# Fitting an antibody to the helix and strand edge of ribosomal protein bS6

An exposed surface rich in carboxylates is hard to bind, because each acid that a partner covers gives up water and needs polar contacts in return. That is the problem at this site on the small ribosomal subunit protein bS6 from Alphaproteobacteria, where a helix lies between a strand and a second helix. The binder is an antibody Fv. All structures and outcomes here reflect a model's prediction of the interface, and none is a laboratory measurement.

Target sequence: MPLYEHVFISRQDLSGAQAESLVEHFGTVLSDNGGKVVDTEYWGVKTMAYKINKNRKGHYAYMRTDAPSDAVQEMERLMRLHDDVMRVLTIKVDEHQEGPSIQMQKRDEREDRRRERR

Starting antibody: VH: EVQLVESGGGLVQPGGSLRLSCAASGFTFSSYAIHWVRQAPGKGLEWVAATIIYSGRTTYADSVKGRFTISADTSKNTAYLQMNSLRAEDTAVYYCARKDIGGPSGMDYWGQGTLVTVSS VL: DIQMTQSPSSLSASVGDRVTITCRASQSIYRFLAWYQQKPGKAPKLLIYSASTLQSGVPSRFSGSRSGTDFTLTISSLQPEDFATYYCQQYSGGRTFGQGTKVEIK

Modelled complex:
């Protein structure tokens, strides 16, 4: 089956827990459609690099998947219809990285240093 | 009240066929996936197949691909498992269960099961 | 294929005991794990989904947790009705059950 990476962005006024629930929801949609969710990450609230509303922020979520293309298309269709999802990006890849993404490694290091100094 | 009732189990010889039914009531059938899960006597649970009712999409365990076909008839609120080329290792109690599409990721209601025995 | 290794295979306990059952996934499944309870002659019953979320109507003495690919079901104070077999199930890709843990009265 083809390999993909996904980033989707949900609206800022959700809680972190609500944003993580969306990851589970869409991961389950993919697995119900015959795909496999290899890994997921929640990157937290970030500023979107999009034009018109440049100061707009959102919850960034990341998924690594191994799925038939029609299962990915169904997940994307439901993401784009979801009231809380603002953006969806899917990239087909040749292989998945093992372990946490660079985004997670940097985020965790900063949070650990802050808690220690407190 | 939510109900799932399996039927169609029985004794069959190796190489034979059976069709199981899962009659659903008390919920909006098209909002769910129907799963079949089996349990050999004295053994654990094994997932078999699923169908997403609104789309008709099906998935199968490798152990049954090419031999079993899952389907549904929305006019009768019933899912089916057509089992062909049956083997002794297919002997089990077969449960149907529902899973809410887009909801929590568990099979929240199960039928009581129907016994399939594959023996000479 | 994602394998679920459940431990222990069986345990004996008394009413009031704290009981812990574990499942290990062969690869990352994030939080896509459910726990089921099954009594003899009956269908399984969903206890926990998303690794730690209690299904409606399930007593609060049941809890679930995740650490990486290790998942734990805990019964804080075992009751007579809790003597059963417990299964974990992953739903990250396909649906794979652990082999089960039988909880017996000592």
């Amino acid at each position: 089956m083809p390999l993909y990476e996904h980033v989707f962005i949900s609206r800022q006024d959700l809680s972190g827990a609500q944003a993580e629930s969306l990851v589970e929801h869409f991961g389950t949609v993919l697995s119900d459609n015959g795909g496999k969710v290899v890994d997921t990450e929640y990157w937290g609230v970030k500023t979107m690099a999009y034009k018109i509303n440049k100061n707009r922020k959102g919850h960034y979520a990341y998924m690594r998947t191994d799925a038939p293309s029609d299962a990915v298309q169904e997940m994307e269709r439901l993401m784009r219809l979801h009231d809380d999802v603002m953006r969806v990006l899917t990239i087909k890849v040749d292989e998945h990285q093992e372990g946490p993404s660079i985004q997670m490694q940097k985020r965790d290091e900063r949070e650990d240093r802050r808690r220690e100094r407190r | 009240e939510v109900q799932l009732v399996e039927s169609g189990g029985g004794l069959v010889q190796p190489g034979g066929s059976l069709r199981l039914s899962c009659a659903a009531s008390g919920f909006t059938f098209s909002s769910y996936a129907i799963h079949w899960v089996r349990q050999a006597p004295g053994k654990g649970l094994e997932w078999v197949a699923a169908t997403i009712i609104y789309s008709g999409r099906t998935t199968y365990a490798d152990s049954v691909k090419g031999r079993f076909t899952i389907s549904a008839d929305t006019s009768k609120n019933t899912a089916y498992l057509q089992m062909n080329s049956l083997r002794a290792e297919d002997t089990a109690v077969y449960y149907c269960a529902r899973k809410d599409i887009g909801g929590p990721s568990g099979m929240d209601y199960w039928g009581q099961g129907t016994l399939v025995t594959v023996s000479s | 294929d994602i394998q679920m290794t459940q431990s222990p295979s069986s345990l004996s306990a008394s009413v009031g005991d704290r009981v812990t059952i574990t499942c290990r996934a062969s690869q990352s499944i994030y939080r896509f794990l459910a726990w089921y309870q099954q009594k003899p002659g009956k269908a399984p019953k969903l206890l926990i989904y998303s690794a730690s979320t209690l299904q409606s109507g399930v007593p609060s003495r049941f809890s679930g947790s995740r650490s990486g690919t290790d998942f734990t079901l805990t019964i804080s104070s075992l009751q007579p009705e809790d003597f059963a077999t417990y299964y974990c199930q992953q739903y990250s890709g396909g649906r794979t059950f652990g082999q089960g843990t039988k909880v017996e009265i000592k």

Residues are numbered sequentially along each chain, without an antibody numbering scheme. Each candidate is built from and compared with the parent, the best design so far.

## The heavy-chain loops

What happens with heavy-chain R57L+G103T?

The predicted effect is strongly negative, and the starting design remains the parent. Heavy-chain R57, in CDR-H2, forms a salt bridge with target D70, rests against target N33 and hydrogen-bonds to its backbone. Heavy-chain G103, in CDR-H3, only grazes target H25. The candidate cannot be placed reliably, so its contacts are unknown. Leucine offers neither charge nor a side-chain hydrogen bond, which makes the lost arginine a plausible cause, though the two replacements are not tested separately.

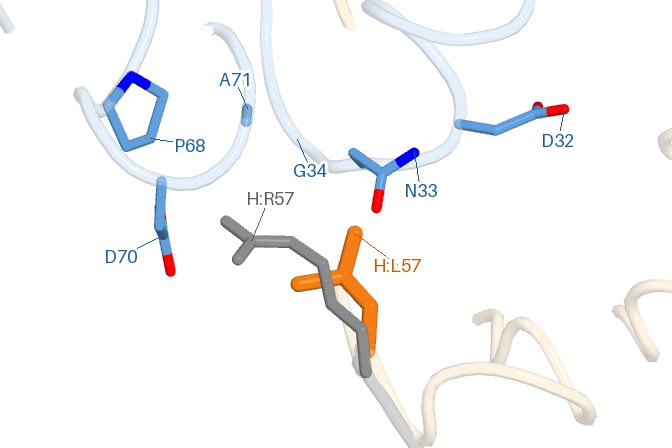
Heavy-chain R57L, laid onto the parent's pose near target N33 and D70, with the old side chain gray, the new one orange and target residues blue. Only one of the repeated predictions is pictured each time, with dashes for its possible hydrogen bonds; a bond that most other predictions lack is treated as absent in the text.

How does heavy-chain I52E+G102H fare?

Predicted affinity decreases sharply, and the parent is kept. Heavy-chain I52 lies against target D32 and N33, while the backbone of heavy-chain G102 hydrogen-bonds to target H25. Again no dependable pose emerges. Glutamate would exchange a nonpolar contact for a negative charge beside target D32, so repulsion is a reasonable inference, but the histidine may contribute too.

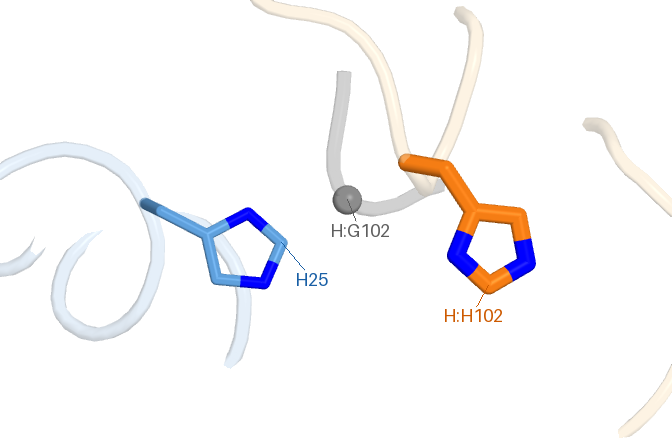
Heavy-chain G102H, laid onto the parent's pose beside target H25.

What does heavy-chain G103E+S105A do in CDR-H3?

The pair is predicted to be neutral and is set aside. The glutamate brushes target H25 and T28, where the glycine brushed only H25, and neither serine nor alanine at heavy-chain 105 keeps a steady contact. Elsewhere, light-chain R31 loses its salt bridge to target E20. Both replaced positions seem peripheral enough to tolerate these side chains.

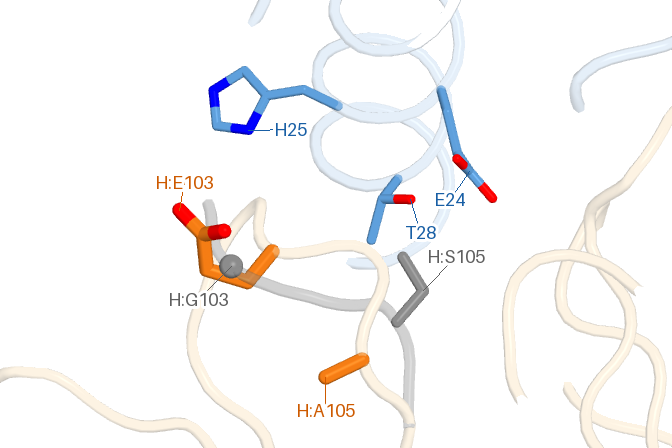
Heavy-chain G103E+S105A, with target E24, H25 and T28.

## Target D32 and the neighboring strand

What follows from heavy-chain K99R + light-chain Y30V?

Predicted affinity increases, and this candidate becomes the parent. Arginine keeps the lysine's salt bridge to target D32, while its packing moves from D32 to target T28. In CDR-L1, valine contacts target D39 as well as T40, which the tyrosine already touched. Light-chain S50 and Y91 settle against target E24, and heavy-chain G102 loses its hydrogen bond to target H25. Arginine's broad, flat charged group may suit the carboxylate better, but this candidate alone cannot apportion the credit.

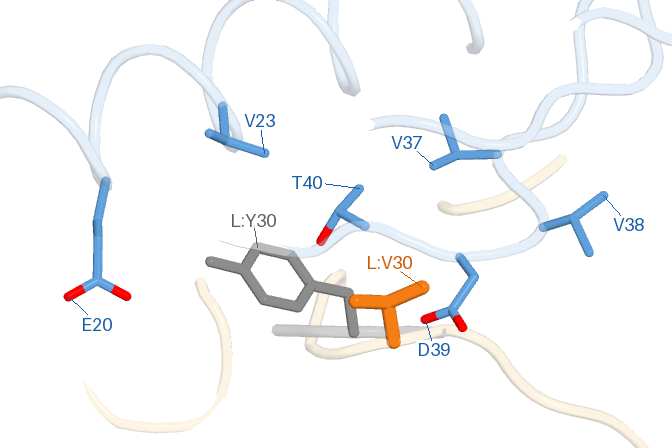
Light-chain Y30V, with target V37, V38, D39 and T40.

How does heavy-chain T59I + light-chain R31N compare?

The predicted effect is neutral, so the parent stands. Heavy-chain T59 skims target D32, N33 and G34, whereas isoleucine packs against D32. Light-chain R31 only just reaches target E20 and E24 in this parent, and asparagine makes no lasting contact. Either both changes matter little or they offset each other.

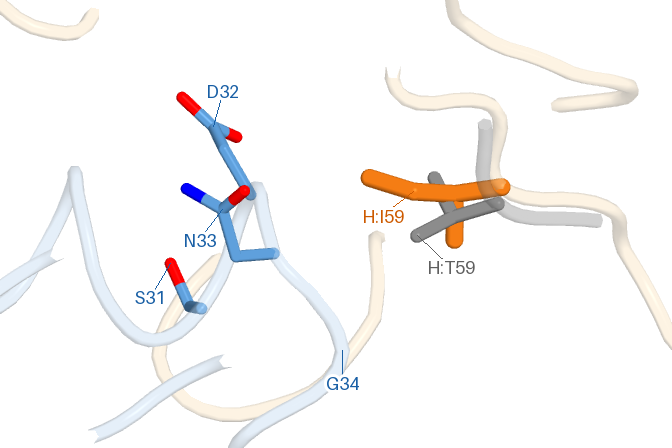
Heavy-chain T59I, with target S31, D32, N33 and G34.

What is the result of heavy-chain R99L + light-chain V30M?

This combination is predicted to be highly deleterious and is dropped. Leucine gives up the salt bridge to target D32 and the packing on target T28, and heavy-chain I52 also slips off D32. Methionine extends the valine's contact with target D39 and T40 to V37 and V38. Broader coverage of the strand does not rescue the candidate, probably because the aspartate has lost a positive partner.

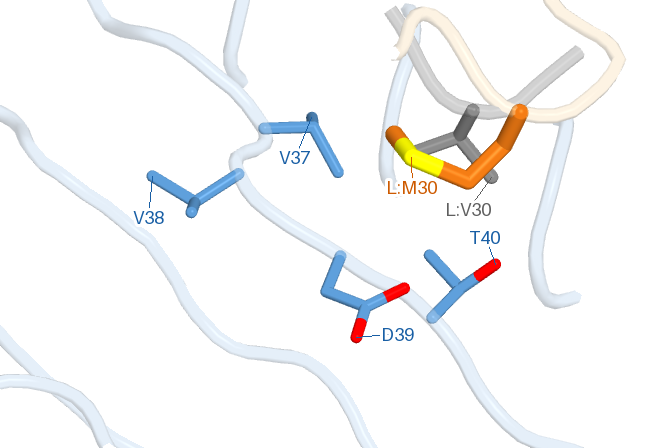
Light-chain V30M, with target V37, V38, D39 and T40.

What if light-chain V30Y restores the tyrosine alone?

Predicted affinity is essentially unchanged, and valine stays. Tyrosine contacts target T40 but no longer D39. Light-chain R31 gains a salt bridge to target E24, while light-chain S50 and Y91 lose contacts with that glutamate. Since undoing the valine costs so little, heavy-chain K99R is the likelier source of the earlier gain.

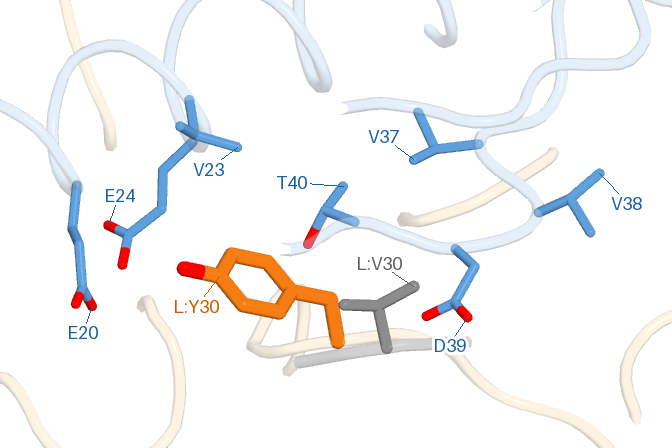
Light-chain V30Y, with target E20, V23, E24 and the strand from V37 to T40.

## Along the helix face

Where does heavy-chain T59Y+G103T lead?

The predicted effect is negative, and the parent is retained. Tyrosine turns the threonine's light touch into packing against target D32 and N33, with a hydrogen bond to the D32 backbone. Threonine at heavy-chain 103 grazes target H25, as glycine did. Heavy-chain R57 stops packing against target N33 and engages target E74, while light-chain S50 and Y91 lose contacts with target E24. The ring may gain its contacts by displacing a well-placed neighbor, although the threonine cannot be cleared.

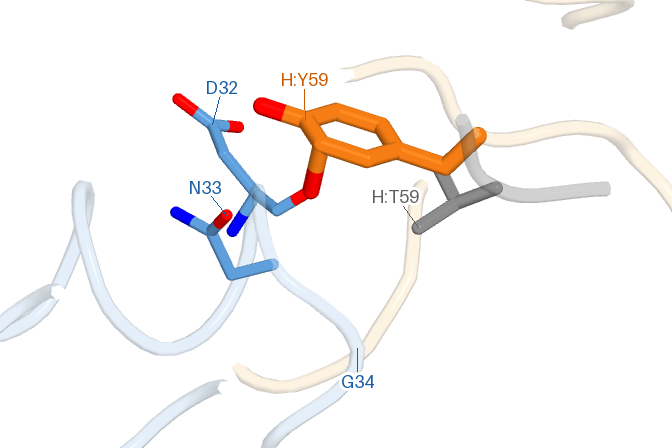
Heavy-chain T59Y, with target D32, N33 and G34.

What about heavy-chain P104Y + light-chain F32Y?

Predicted affinity decreases, so neither tyrosine is adopted. The heavy-chain tyrosine lies across target S21, E24 and H25, where proline had no steady contact. The light-chain tyrosine keeps the phenylalanine's packing against target E24, G27 and V37 and adds a hydrogen bond to the backbone of target V23. Light-chain R31 gains a salt bridge to target E24, but light-chain S50 and Y91 lose contacts there, and light-chain V30 leaves target T40. Crowding around the glutamate is one possible explanation.

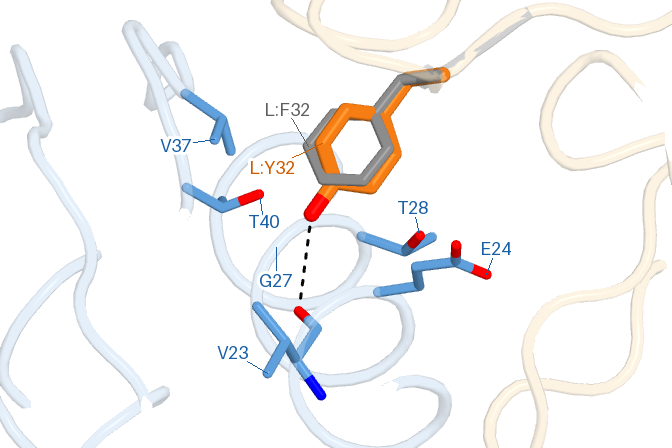
Light-chain F32Y, with target V23, E24, G27, T28, V37 and T40.

What does heavy-chain I101T do by itself?

It is predicted to be beneficial and joins the parent. Isoleucine and threonine both make only glancing contact with target H25. The difference appears further along CDR-H3, where heavy-chain P104 now packs against target S21 and H25. The smaller, more polar side chain may let the loop settle closer to the helix, which would make the benefit indirect.

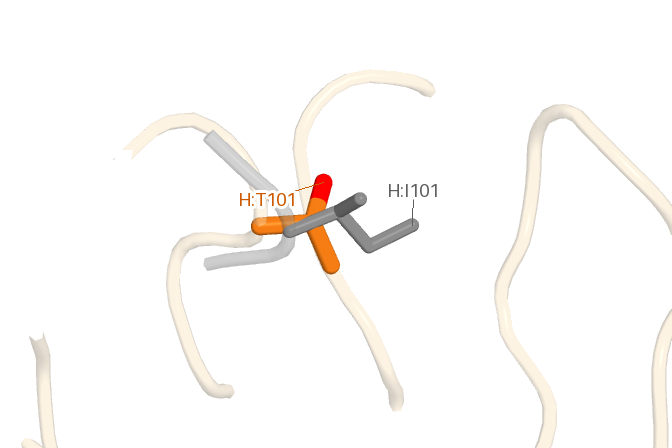
Heavy-chain I101T, with no target residue close enough to be drawn.

## CDR-L3 and CDR-H3

What comes of light-chain S92W?

Predicted affinity decreases greatly, and serine stays. Light-chain S92 hydrogen-bonds to the backbone of target V37 through both its own backbone and its hydroxyl. With tryptophan, the model finds no convincing arrangement of the complex. Backbone pairing requires a close approach, and the bulky indole probably prevents it.

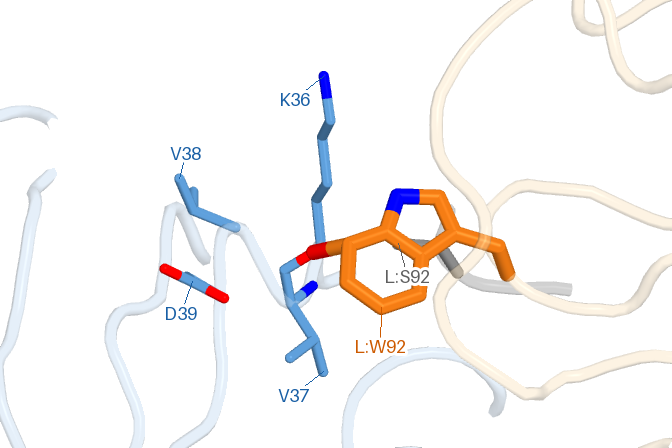
Light-chain S92W, with target K36, V37, V38 and D39.

How does heavy-chain R99L+G102P affect the interface?

The pair is predicted to be strongly deleterious and is not carried forward. Proline packs against target H25 and makes a backbone hydrogen bond to it, where glycine hardly made contact. Leucine, however, forfeits the salt bridge to target D32. Heavy-chain I52 again leaves that aspartate, and heavy-chain P104 loses its packing against target S21 and E24. Both candidates carrying R99L fare badly with different companions, which points to a need for positive charge here.

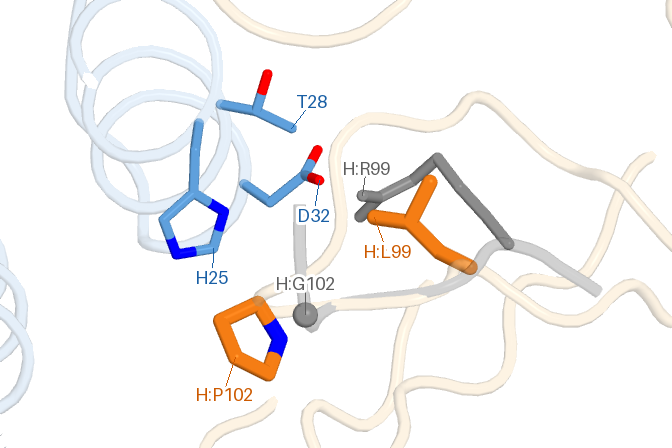
Heavy-chain R99L+G102P, with target H25, T28 and D32.

And heavy-chain G102R + light-chain S92A?

The predicted effect is positive, making this the new parent. Arginine, like the glycine before it, only brushes target H25. Alanine keeps the backbone pairing with target V37 and gives up the hydroxyl's hydrogen bond, which therefore seems dispensable. The contacts do not explain the gain. Extra positive charge near an acidic surface could help, but neither replacement is tested alone.

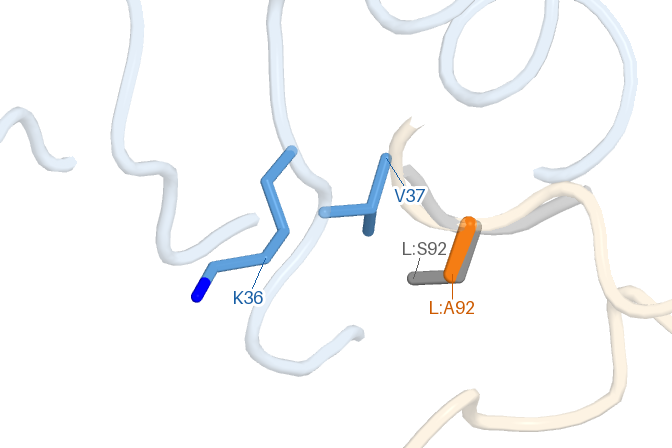
Light-chain S92A, with target K36 and V37.

What happens on either side of that alanine with light-chain Y91T+G93L?

Predicted affinity falls steeply, and the parent is unchanged. Light-chain Y91 makes a backbone hydrogen bond to target S31, which threonine scarcely touches. Leucine presses against target K36, where glycine only skimmed S31, G35 and K36. Light-chain I2 loses its contact with target K36, and light-chain A92 no longer pairs with target V37. Together the replacements appear to pull CDR-L3 out of position.

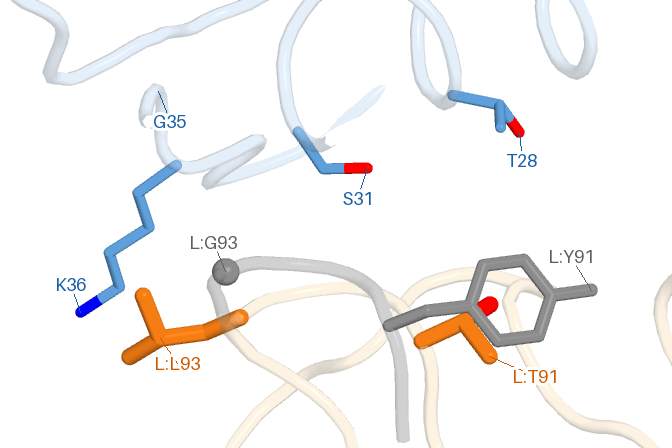
Light-chain Y91T+G93L, with target T28, S31, G35 and K36.

## The edges of the site

What is the effect of heavy-chain S55D + light-chain V30I?

It is predicted to be markedly deleterious, and the parent is kept. Heavy-chain S55 has no steady contact, but aspartate there puts a negative charge close to target E74. Heavy-chain R57 also shifts its hydrogen bond from the backbone of target N33 to the side chain. Isoleucine keeps the valine's contacts with target D39 and T40 and adds V37. Repulsion looks the likelier cause, although the changes are not separated.

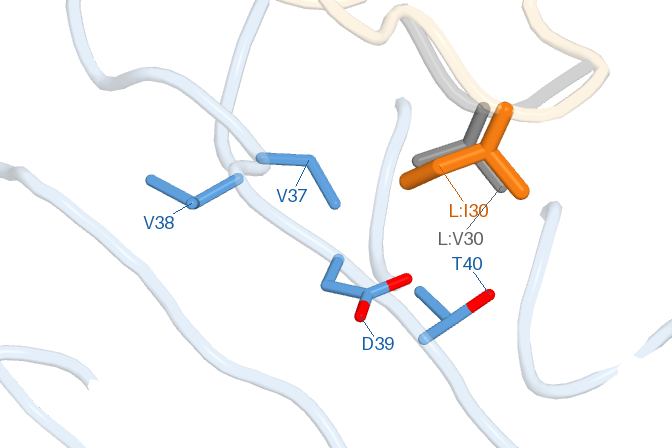
Light-chain V30I, with target V37, V38, D39 and T40.

How does light-chain S28D+V30Y turn out?

The predicted effect is strongly negative, so neither replacement is kept. Light-chain S28 lightly touches target V37 and V38, while aspartate sits near the like charge of target D39. Tyrosine trades the valine's contact with target D39 for V23, keeps T40 and hydrogen-bonds to target E20. Because V30Y alone is neutral in an earlier parent, suspicion falls on the aspartate.

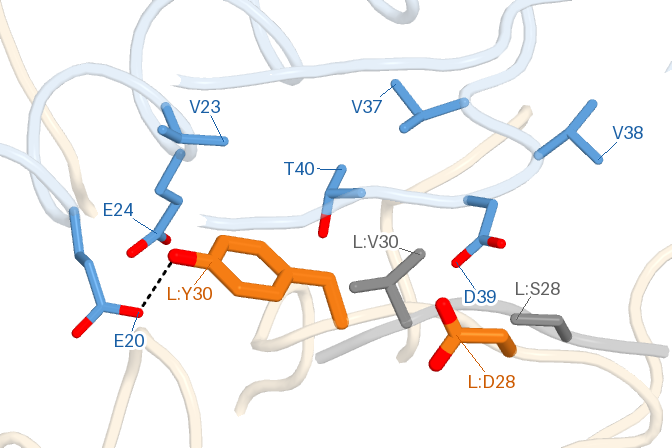
Light-chain S28D+V30Y, with target E20, V23, E24 and the strand from V37 to T40.

## The complete interface

The best design carries heavy-chain K99R+I101T+G102R and light-chain Y30V+S92A. Its modelled interface is confident, and its predicted affinity is far higher than that of the starting antibody.

Final antibody: VH: EVQLVESGGGLVQPGGSLRLSCAASGFTFSSYAIHWVRQAPGKGLEWVAATIIYSGRTTYADSVKGRFTISADTSKNTAYLQMNSLRAEDTAVYYCARRDTRGPSGMDYWGQGTLVTVSS VL: DIQMTQSPSSLSASVGDRVTITCRASQSIVRFLAWYQQKPGKAPKLLIYSASTLQSGVPSRFSGSRSGTDFTLTISSLQPEDFATYYCQQYAGGRTFGQGTKVEIK

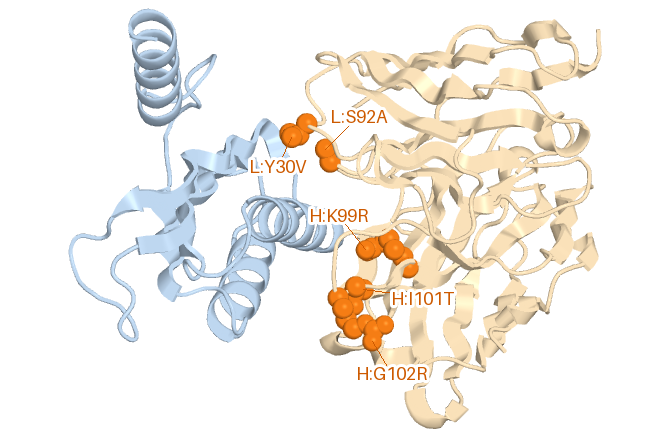
The whole final complex, with the target pale blue, the binder pale orange and side chains that differ from the start as orange spheres.

The predictions favor positive partners for the target's acids. Target D32 is met by arginines at heavy-chain 99 and light-chain 95, with nonpolar heavy-chain I52 alongside. Heavy-chain R57 serves target N33 and D70, and heavy-chain Y54 hydrogen-bonds to target E74. Target E24 takes polar contacts from light-chain R31 and S50, though the arginine appears replaceable.

Along the helix, the predictions favor light-chain F32 and heavy-chain P104 for packing, with threonine over isoleucine at heavy-chain 101. At the strand, they favor a small side chain at light-chain 92, flanked by Y91 and G93, so that its backbone can pair with target V37. Light-chain I2 and Q27 hold target K36, and light-chain 30 accepts valine or tyrosine.

The changes to avoid, by these predictions, are new acids near target D32, D39 or E74, leucine in place of the salt-bridging heavy-chain arginines, and bulk that wins a local contact while unseating its neighbors.